A design review of a nanobody against the DUF5675 domain-containing protein from Bacteroidota

The target, a DUF5675 domain-containing protein (the sequence may be one domain of it): MKLELIRTYFPNGTNGTIFLNGKILCYSIELPWHNNLSRISCIPEGTYELRKRYSPKYKWHLLLNNVPNRQLILIHVANDAKKELKGCIAPVSLLTAEGKGLESRIALKKINAIVFPELDQNKSRTPPSTSGTITSFLTIKS
The starting binder, a 114-residue nanobody: QVQLVESGGGLVQAGGSLRLSCAASGSIFDIVSMGWYRQAPGKQRELVAAIFPFGLINYADSVKGRFTLSRDNAKNTVYLQMNSLKPEDTAVYYCNVRQREHYWGQGTQVTVSS

A model of the two together, with the target as the first chain:
């Protein structure tokens, strides 16, 4: 499956609209673009594979694979990008200002409810077939 | 497909006012933004004003305080009220609707005489 994030860049944040199958699923917030500098910038535009990951802080969550010159770029909750993000992407149910939104937990649940089952299907296959592997992607563009 | 119908351009004296309108029709759902761009001869097309979900509006610095963007959601129409017009505002003004793609109107000429 493919999710698309269409960005709008602002000086104090990057706002996005996340589409699934041509329809709006939710919105997003990220840091402003600052040349992919670690902990300061949102990540480059491109297409990234989504992987399921666990951590004590975020429990089960989504990781973007192979982000150029960045590590541990996640999809996790936040309502204020400048205060809460270091390069990750936070879904939100509505946008309120540059890099700010509301009800991030609700929006994250919507994304995870769609993507986790796709990724969990790959776990039930042994060994996975390249022709039968279900891969989920996030395409970021403006 | 999205169809955009622009109106309201024309010739006006410096200091005058014009109101542009743009009605959108067709497949007009899941809109990311609506607004206006402009292009003067020999220059690149530039953002003038765009309205985003939940009432966020972005204005170009050169028009801030003089232009007001508004939207009638029932009619899928955006309006650009242009006050205190200057000769440097002379350009072709293009309505824009952003879904996954950009959709453009044909453009309407605004000419501000000194």
């Amino acid at each position: 499956m493919k999710l698309e994030l269409i960005r709008t860049y602002f000086p104090n944040g990057t706002n996005g609209t996340i589409f699934l199958n041509g329809k709006i699923l939710c919105y997003s917030i990220e840091l402003p673009w600052h040349n992919n500098l670690s902990r300061i910038s949102c990540i480059p535009e491109g297409t990234y594979e989504l992987r399921k990951r666990y951590s004590p802080k975020y429990k089960w969550h989504l990781l973007l694979n192979n982000v150029p010159n960045r590590q541990l770029i996640l999809i996790h909750v936040a309502n204020d990008a400048k205060k809460e993000l270091k390069g990750c992407i936070a879904p939100v149910s509505l946008l309120t200002a540059e890099g700010k939104g509301l009800e991030s937990r609700i929006a994250l649940k919507k994304i995870n409810a769609i993507v986790f089952p796709e990724l969990d299907q790959n776990k039930s296959r042994t060994p996975p077939s390249t022709s039968g592997t279900i891969t989920s992607f996030l395409t970021i563009k403006s | 497909q999205v169809q955009l119908v622009e109106s309201g351009g024309g010739l006006v004296q410096a200091g005058g006012s014009l109101r542009l309108s743009c009605a959108a029709s067709g497949s007009i759902f899941d809109i990311v933004s609506m607004g206006w761009y402009r292009q003067a001869p020999g220059k690149q097309r530039e953002l003038v004003a765009a309205i985003f979900p939940f009432g966020l509006i972005n204005y170009a610095d050169s028009v801030k305080g003089r232009f007001t963007l508004s939207r009638d959601n029932a009619k899928n129409t955006v309006y650009l009220q242009m006050n205190s017009l200057k000769p440097e505002d002379t350009a072709v003004y293009y309505c824009n609707v952003r879904q996954r793609e950009h959709y453009w109107g044909q453009g309407t000429q605004v000419t501000v005489s000194s």

All the structures and outcomes here come from a computer model; no experiment has checked them. Residues are numbered sequentially along each chain as shown, not by an antibody scheme.

The site is mostly strand surface on the target, mixing greasy residues (I6, F10, F19, I24, L95) with charged ones (E4, K23, K141). The starting binder meets it with all three CDR loops. In CDR1, D30 lies against the target's K23 and I24, and V32 against T17 and F19. In CDR2, F52 and N58 touch F10, F54 reaches Y27, L94 and L95, P53 touches Y27, and L56 touches A97. In CDR3, R98 sits on I6 and hydrogen-bonds to the backbone of S142, while R100 forms a salt bridge with E4 and contacts F19 and G22. Each trial below starts from the current lead, the best design so far.

In trial 1, for D30K with R98N, predicted binding to the target is far lower, and the starting design remains the current lead. D30 had been beside the target's K23 and I24, and R98 on I6 and S142. The model finds no pose it trusts for the variant, so its new contacts are unknown. A likely factor is charge: D30K sets a positive side chain near the positive K23. The two mutations are not separated.

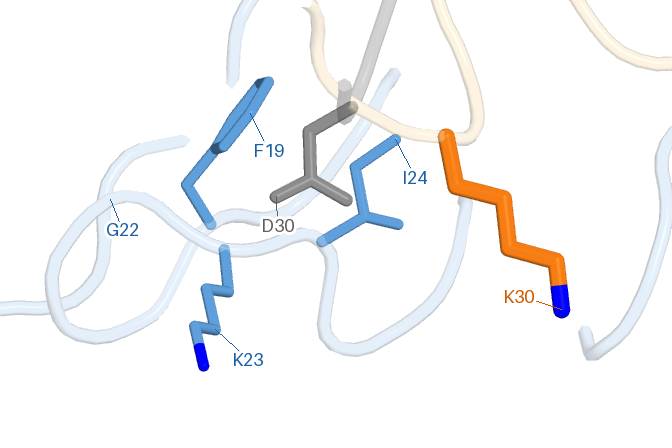
D30K, with the old side chain gray, the new one orange, and the target's F19, G22, K23 and I24 blue. The close-ups each come from a single predicted structure, whose polar contacts are dashed; the text goes by what most predictions agree on, which may be fewer bonds.

In trial 2, owing to F54I and R100N, the complex is predicted to strengthen, and this design becomes the current lead. I54 keeps only L95 of the three target residues F54 had touched. N100 swaps the salt bridge with the target's E4 for a hydrogen bond and still contacts F19, but not G22. Nearby, L56 moves from A97 to E98, and P53 loses Y27. The contact list gets shorter, so it does not explain the gain, and neither mutation can claim it alone.

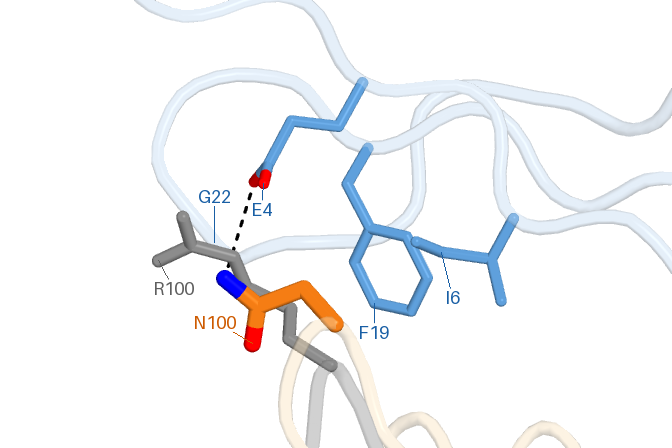
R100N beside the target's E4, I6, F19 and G22.

In trial 3, the consequence of D30N with L56Y is much weakened predicted binding, so the current lead stays. D30 had been against the target's I24, and L56 against F10 and E98. No reliable pose emerges for the pair. D30N removes a negative charge close to K23, which may matter, while L56Y puts a larger, more polar side chain where leucine had fitted. Either could be responsible.

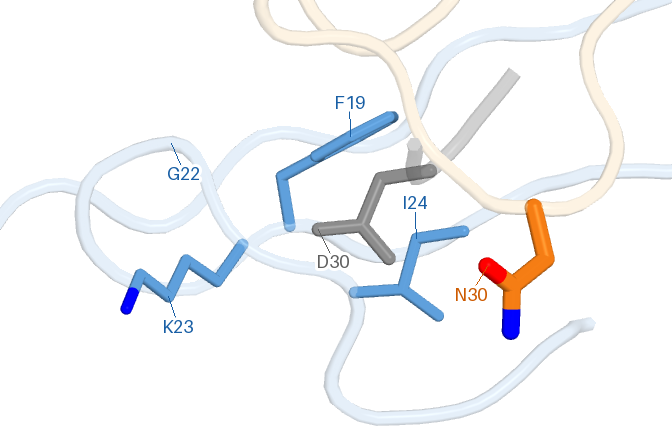
D30N, laid onto the earlier pose, with the target's F19, G22, K23 and I24.

In trial 4, for F52I with I54G, predicted binding to the target is about steady, and the current lead is kept. I52 still covers the target's T8 and F10, as F52 did. G54 has no side chain to speak of and only grazes L95. In the model, P53 regains Y27, L56 regains A97, and N58 adds T8, which may make up for the loss.

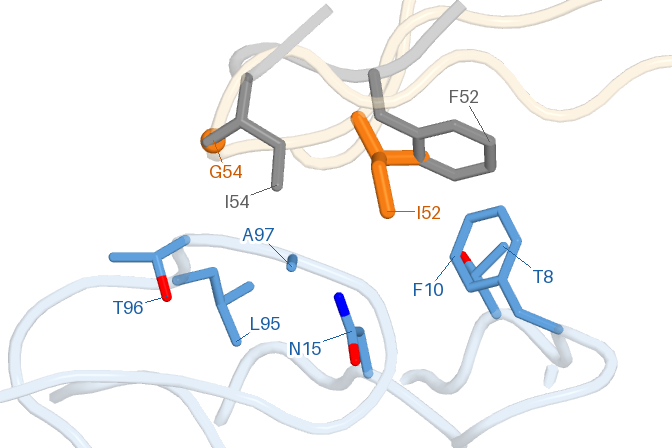
F52I and I54G near the target's T8, F10, N15, L95, T96 and A97.

In trial 5, owing to N58H and R98F, the complex is predicted to weaken greatly, and the current lead is unchanged. N58 had touched the target's F10. R98 had covered I6 and hydrogen-bonded to the backbone of S142, despite lying near the like-charged K141. The variant's pose is too uncertain to read. Phenylalanine is greasy enough for I6 but cannot replace arginine's hydrogen bond, a plausible part of the loss.

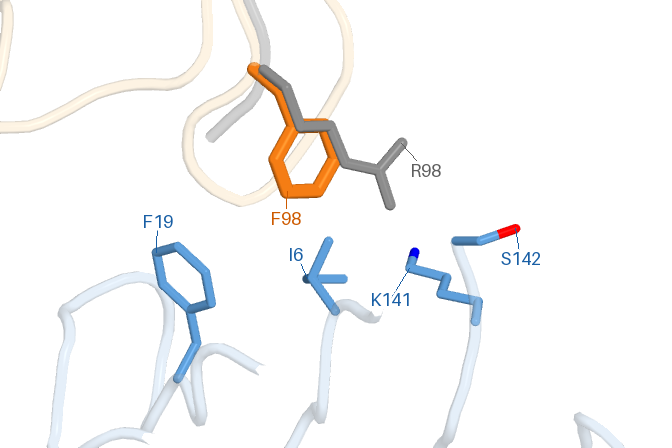
R98F, laid onto the earlier pose, with the target's I6, F19, K141 and S142.

In trial 6, the consequence of I54V with R98L is much weakened predicted binding, and the current lead stands. I54 had sat on the target's L95, and R98 on I6 and S142. Again the model offers no dependable pose. I54V is a small change, whereas R98L gives up both charge and hydrogen bonding, so R98L is the likelier culprit, though this is not isolated.

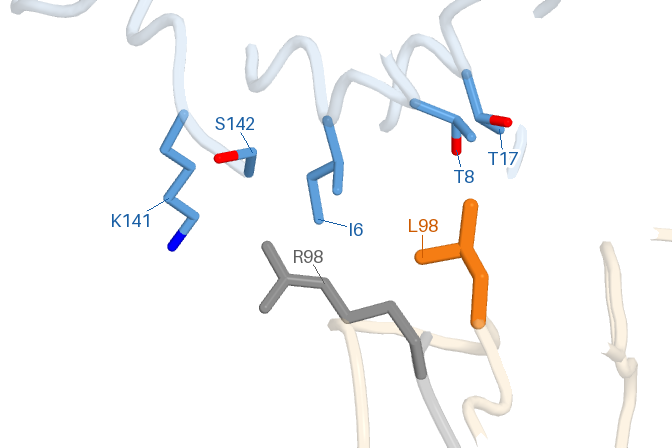
R98L near the target's I6, T8, T17, K141 and S142.

In trial 7, for R98Q with Q99V, predicted binding to the target is far lower, and the current lead holds its place. This time there are contacts to compare. Q98 only brushes the target's I6 and S142, where R98 had been firmly engaged. V99 gains contact with F19, which Q99 had merely grazed. The whole pose also shifts. Glutamine is shorter than arginine and uncharged, which may explain the looser hold.

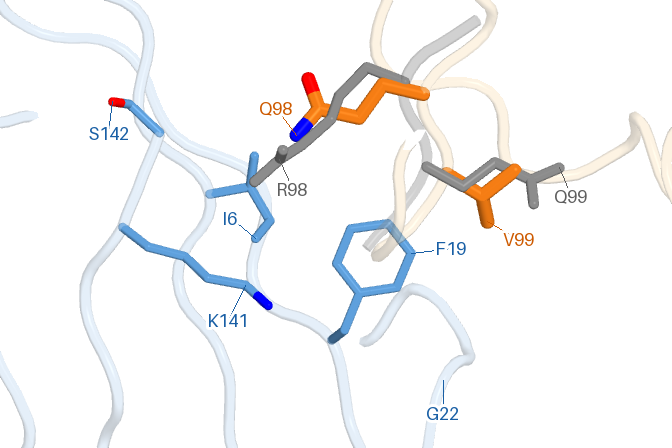
R98Q and Q99V beside the target's I6, F19, G22, K141 and S142.

In trial 8, owing to I54L and L56I, the complex is predicted to weaken greatly, so the current lead is retained. I54 had touched the target's L95, and L56 had touched F10 and E98. Both replacements are greasy and of the same size as the originals, yet confidence in the pose is lost. Side-chain shape may matter here, but the contacts do not show how.

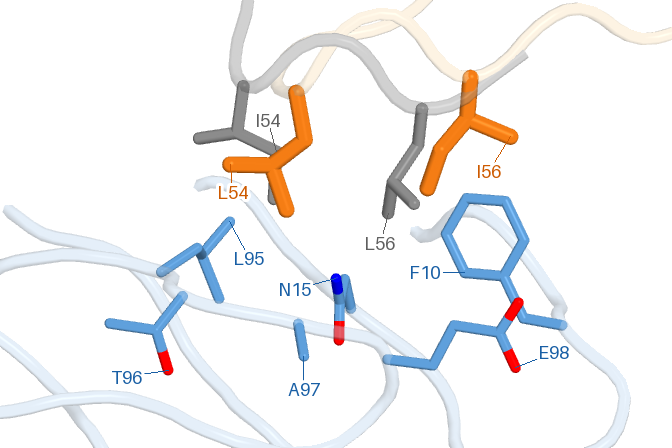
I54L and L56I near the target's F10, N15, L95, T96, A97 and E98.

In trial 9, the consequence of L56I with R98T is much weakened predicted binding, leaving the current lead in place. The target's F10 and E98 had been met by L56, and I6 and S142 by R98. The new arrangement cannot be trusted. Threonine is much smaller than arginine and has no charge, so it probably cannot cover the same ground, but L56I may also contribute.

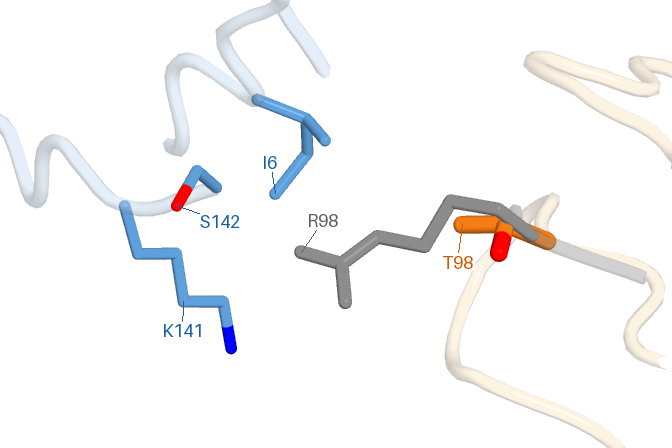
R98T, laid onto the earlier pose, with the target's I6, K141 and S142.

In trial 10, for S33D with N58L, predicted binding to the target is higher, and this design takes over as the current lead. D33 just grazes the target's T8, where S33 had no steady contact. L58 stays on F10, as N58 did, and its greasy side chain probably suits that aromatic ring better. R98 now hydrogen-bonds to T8 and to the backbone of R7 and is no longer crowded by K141, Q99 settles on F19, and L56 gives up E98. The credit is shared.

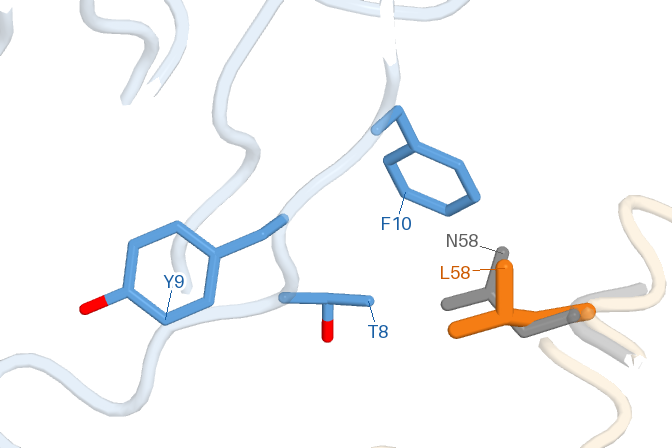
N58L beside the target's T8, Y9 and F10.

In trial 11, owing to V32R and L58F, the complex is predicted to weaken greatly, and the current lead survives. V32 had been against the target's I6, T17 and F19, and L58 against F10. No convincing pose results. V32R puts a long, charged side chain into largely greasy surroundings, a likely source of trouble, though L58F is not cleared.

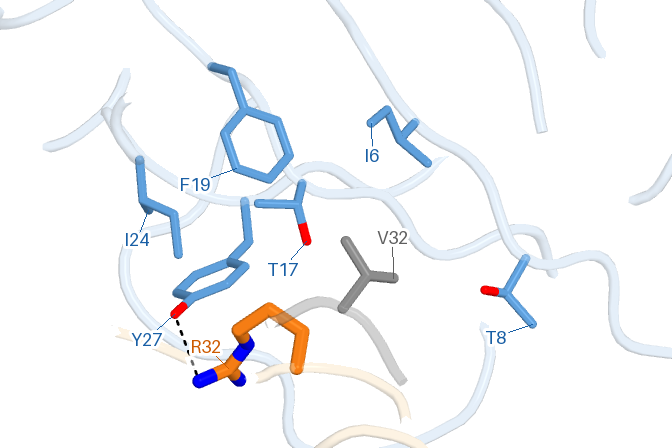
V32R near the target's I6, T8, T17, F19, I24 and Y27.

In trial 12, the consequence of Q99K with H102R is strengthened predicted binding, and the current lead is replaced by this design. The local contacts actually thin out: K99 only skims the target's I6 and F19, and R102 skims S142, whose backbone H102 had hydrogen-bonded. Elsewhere, D30 gains a hydrogen bond to the backbone of I24. That may help, but the contacts do not fully account for the gain.

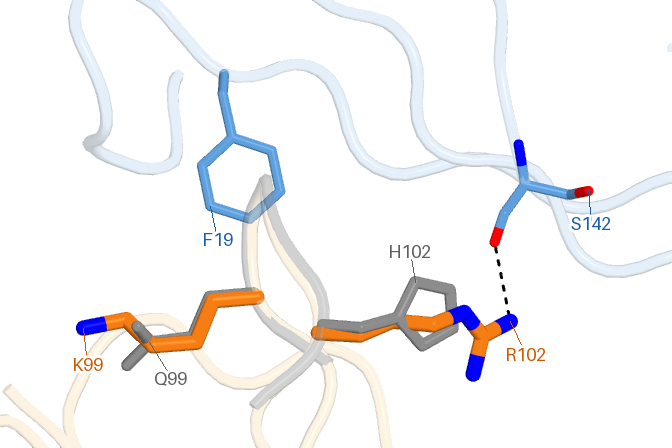
Q99K and H102R with the target's F19 and S142.

In trial 13, for I54R with E101Y, predicted binding to the target is about steady, and the mutations are not carried forward. R54 contacts the target's L94 and hydrogen-bonds to the backbone of L95. Y101 lightly touches K2 and K141, losing E101's salt bridge with K141 but also its closeness to the like-charged E4. These gains and losses may roughly cancel.

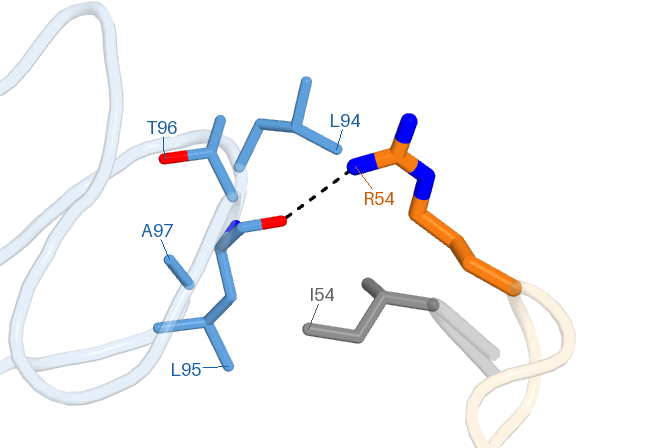
I54R beside the target's L94, L95, T96 and A97.

In trial 14, owing to R98T and N100Q, the complex is predicted to weaken greatly, and the current lead remains. R98 had held the target's I6, T8 and the backbone of R7. N100 had hydrogen-bonded to E4, touched F19, and used its own backbone to hydrogen-bond to K141. The model cannot place the variant with confidence. Glutamine keeps asparagine's polarity but is longer, so a poorer fit is possible; R98T may equally be to blame.

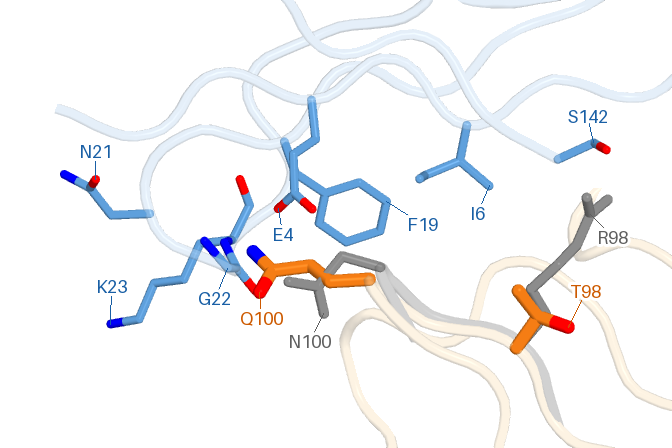
N100Q and R98T, laid onto the earlier pose, with the target's E4, I6, F19, N21, G22, K23 and S142.

In trial 15, the consequence of I31G with L58I is much weakened predicted binding, and the current lead carries on. I31 had only grazed the target's I24, while L58 had sat on F10. The variant has no pose worth interpreting. Isoleucine is as greasy as leucine, so the contacts alone do not explain so large a fall.

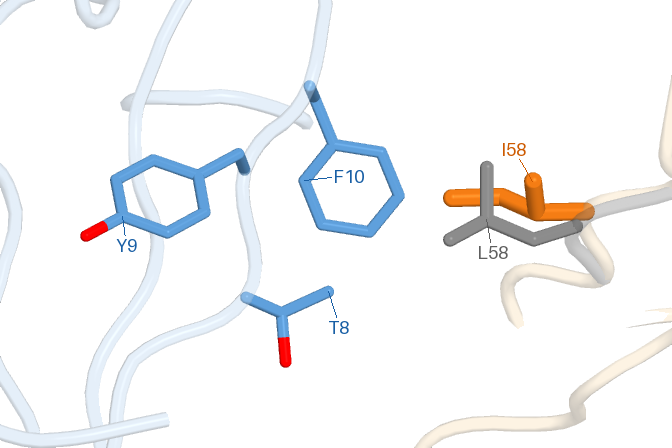
L58I, laid onto the earlier pose, with the target's T8, Y9 and F10.

In trial 16, for D30G with F52L, predicted binding to the target is far lower, and the current lead is untouched. D30 had touched the target's K23 and I24 and hydrogen-bonded to I24's backbone; F52 had covered T8 and F10. The pose is unreliable. Because F52I held steady in trial 4, suspicion leans towards D30G, which removes the charged side chain altogether.

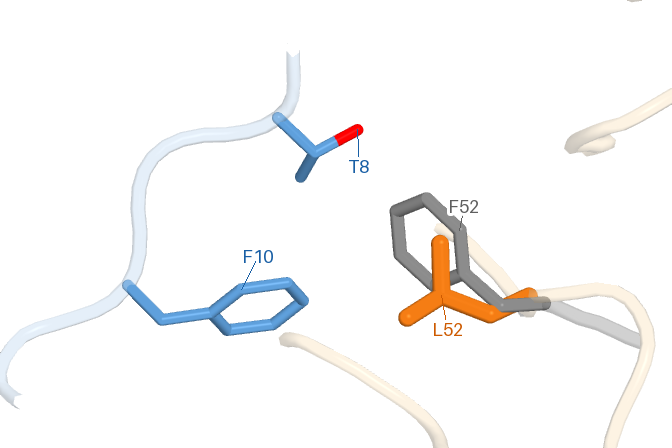
F52L, laid onto the earlier pose, with the target's T8 and F10.

In trial 17, owing to D30H and K99W, the complex is predicted to weaken greatly, and the current lead stays. H30 keeps every contact D30 had with the target's K23 and I24, and W99 gains F19. But V32 loses I6, and E101 loses its salt bridge with K141. The bulky tryptophan may disturb its neighbours, though the pair is not separated.

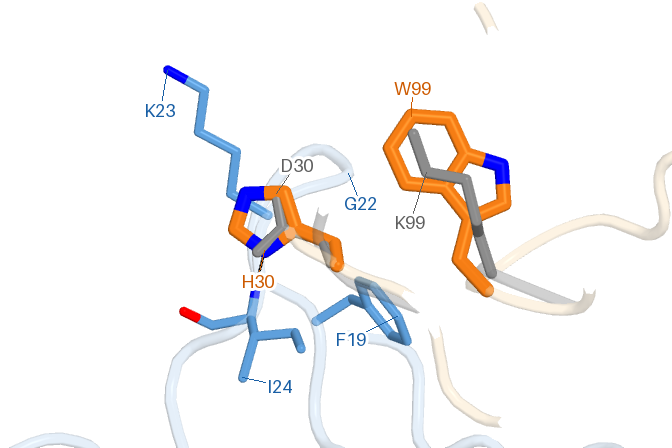
D30H and K99W near the target's F19, G22, K23 and I24.

The overall best is therefore the design from trial 12, which carries F54I, R100N, S33D, N58L, Q99K and H102R. Its predicted binding is far higher than the starting design's, and the model is confident of its interface.

The final design: QVQLVESGGGLVQAGGSLRLSCAASGSIFDIVDMGWYRQAPGKQRELVAAIFPIGLILYADSVKGRFTLSRDNAKNTVYLQMNSLKPEDTAVYYCNVRKNERYWGQGTQVTVSS

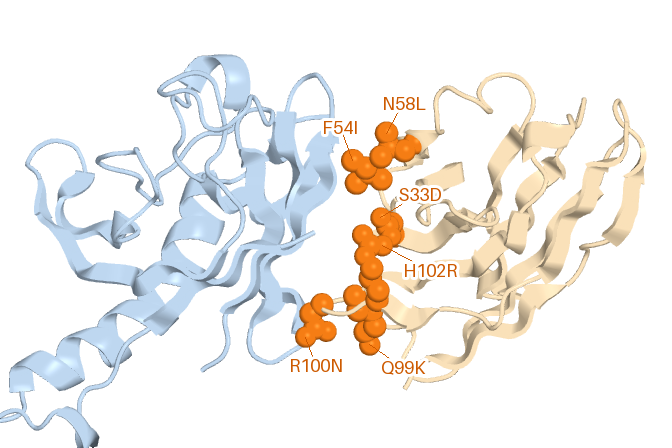
The whole final complex, with the target pale blue, the binder pale orange, and the side chains that differ from the start shown as orange spheres.

For the next binder to this target, the predictions favor keeping R98, a long, positive side chain that covers the target's I6 and hydrogen-bonds nearby. Asparagine, phenylalanine, leucine, glutamine and threonine there all come with large predicted losses, always beside a second mutation. They also favor a negative D30 next to K23: lysine, asparagine, glycine and histidine all accompany large falls, again never alone. V32 is best left small and greasy against I6, T17 and F19.

Facing F10, leucine looks best at 56 and 58; tyrosine or isoleucine at 56, and histidine, phenylalanine or isoleucine at 58, appear only in losing pairs. Position 52 needs a greasy side chain, and isoleucine serves about as well as phenylalanine. Position 54 is more forgiving, since glycine and arginine both hold steady. At 100, a short, polar asparagine facing E4 is favored over arginine or glutamine, while at 99 lysine is favored over a bulky tryptophan. The salt bridge from E101 to K141 seems dispensable, at least when I54R is present. Since every trial pairs two mutations, single changes at 30, 56, 58 and 98 would teach the most next.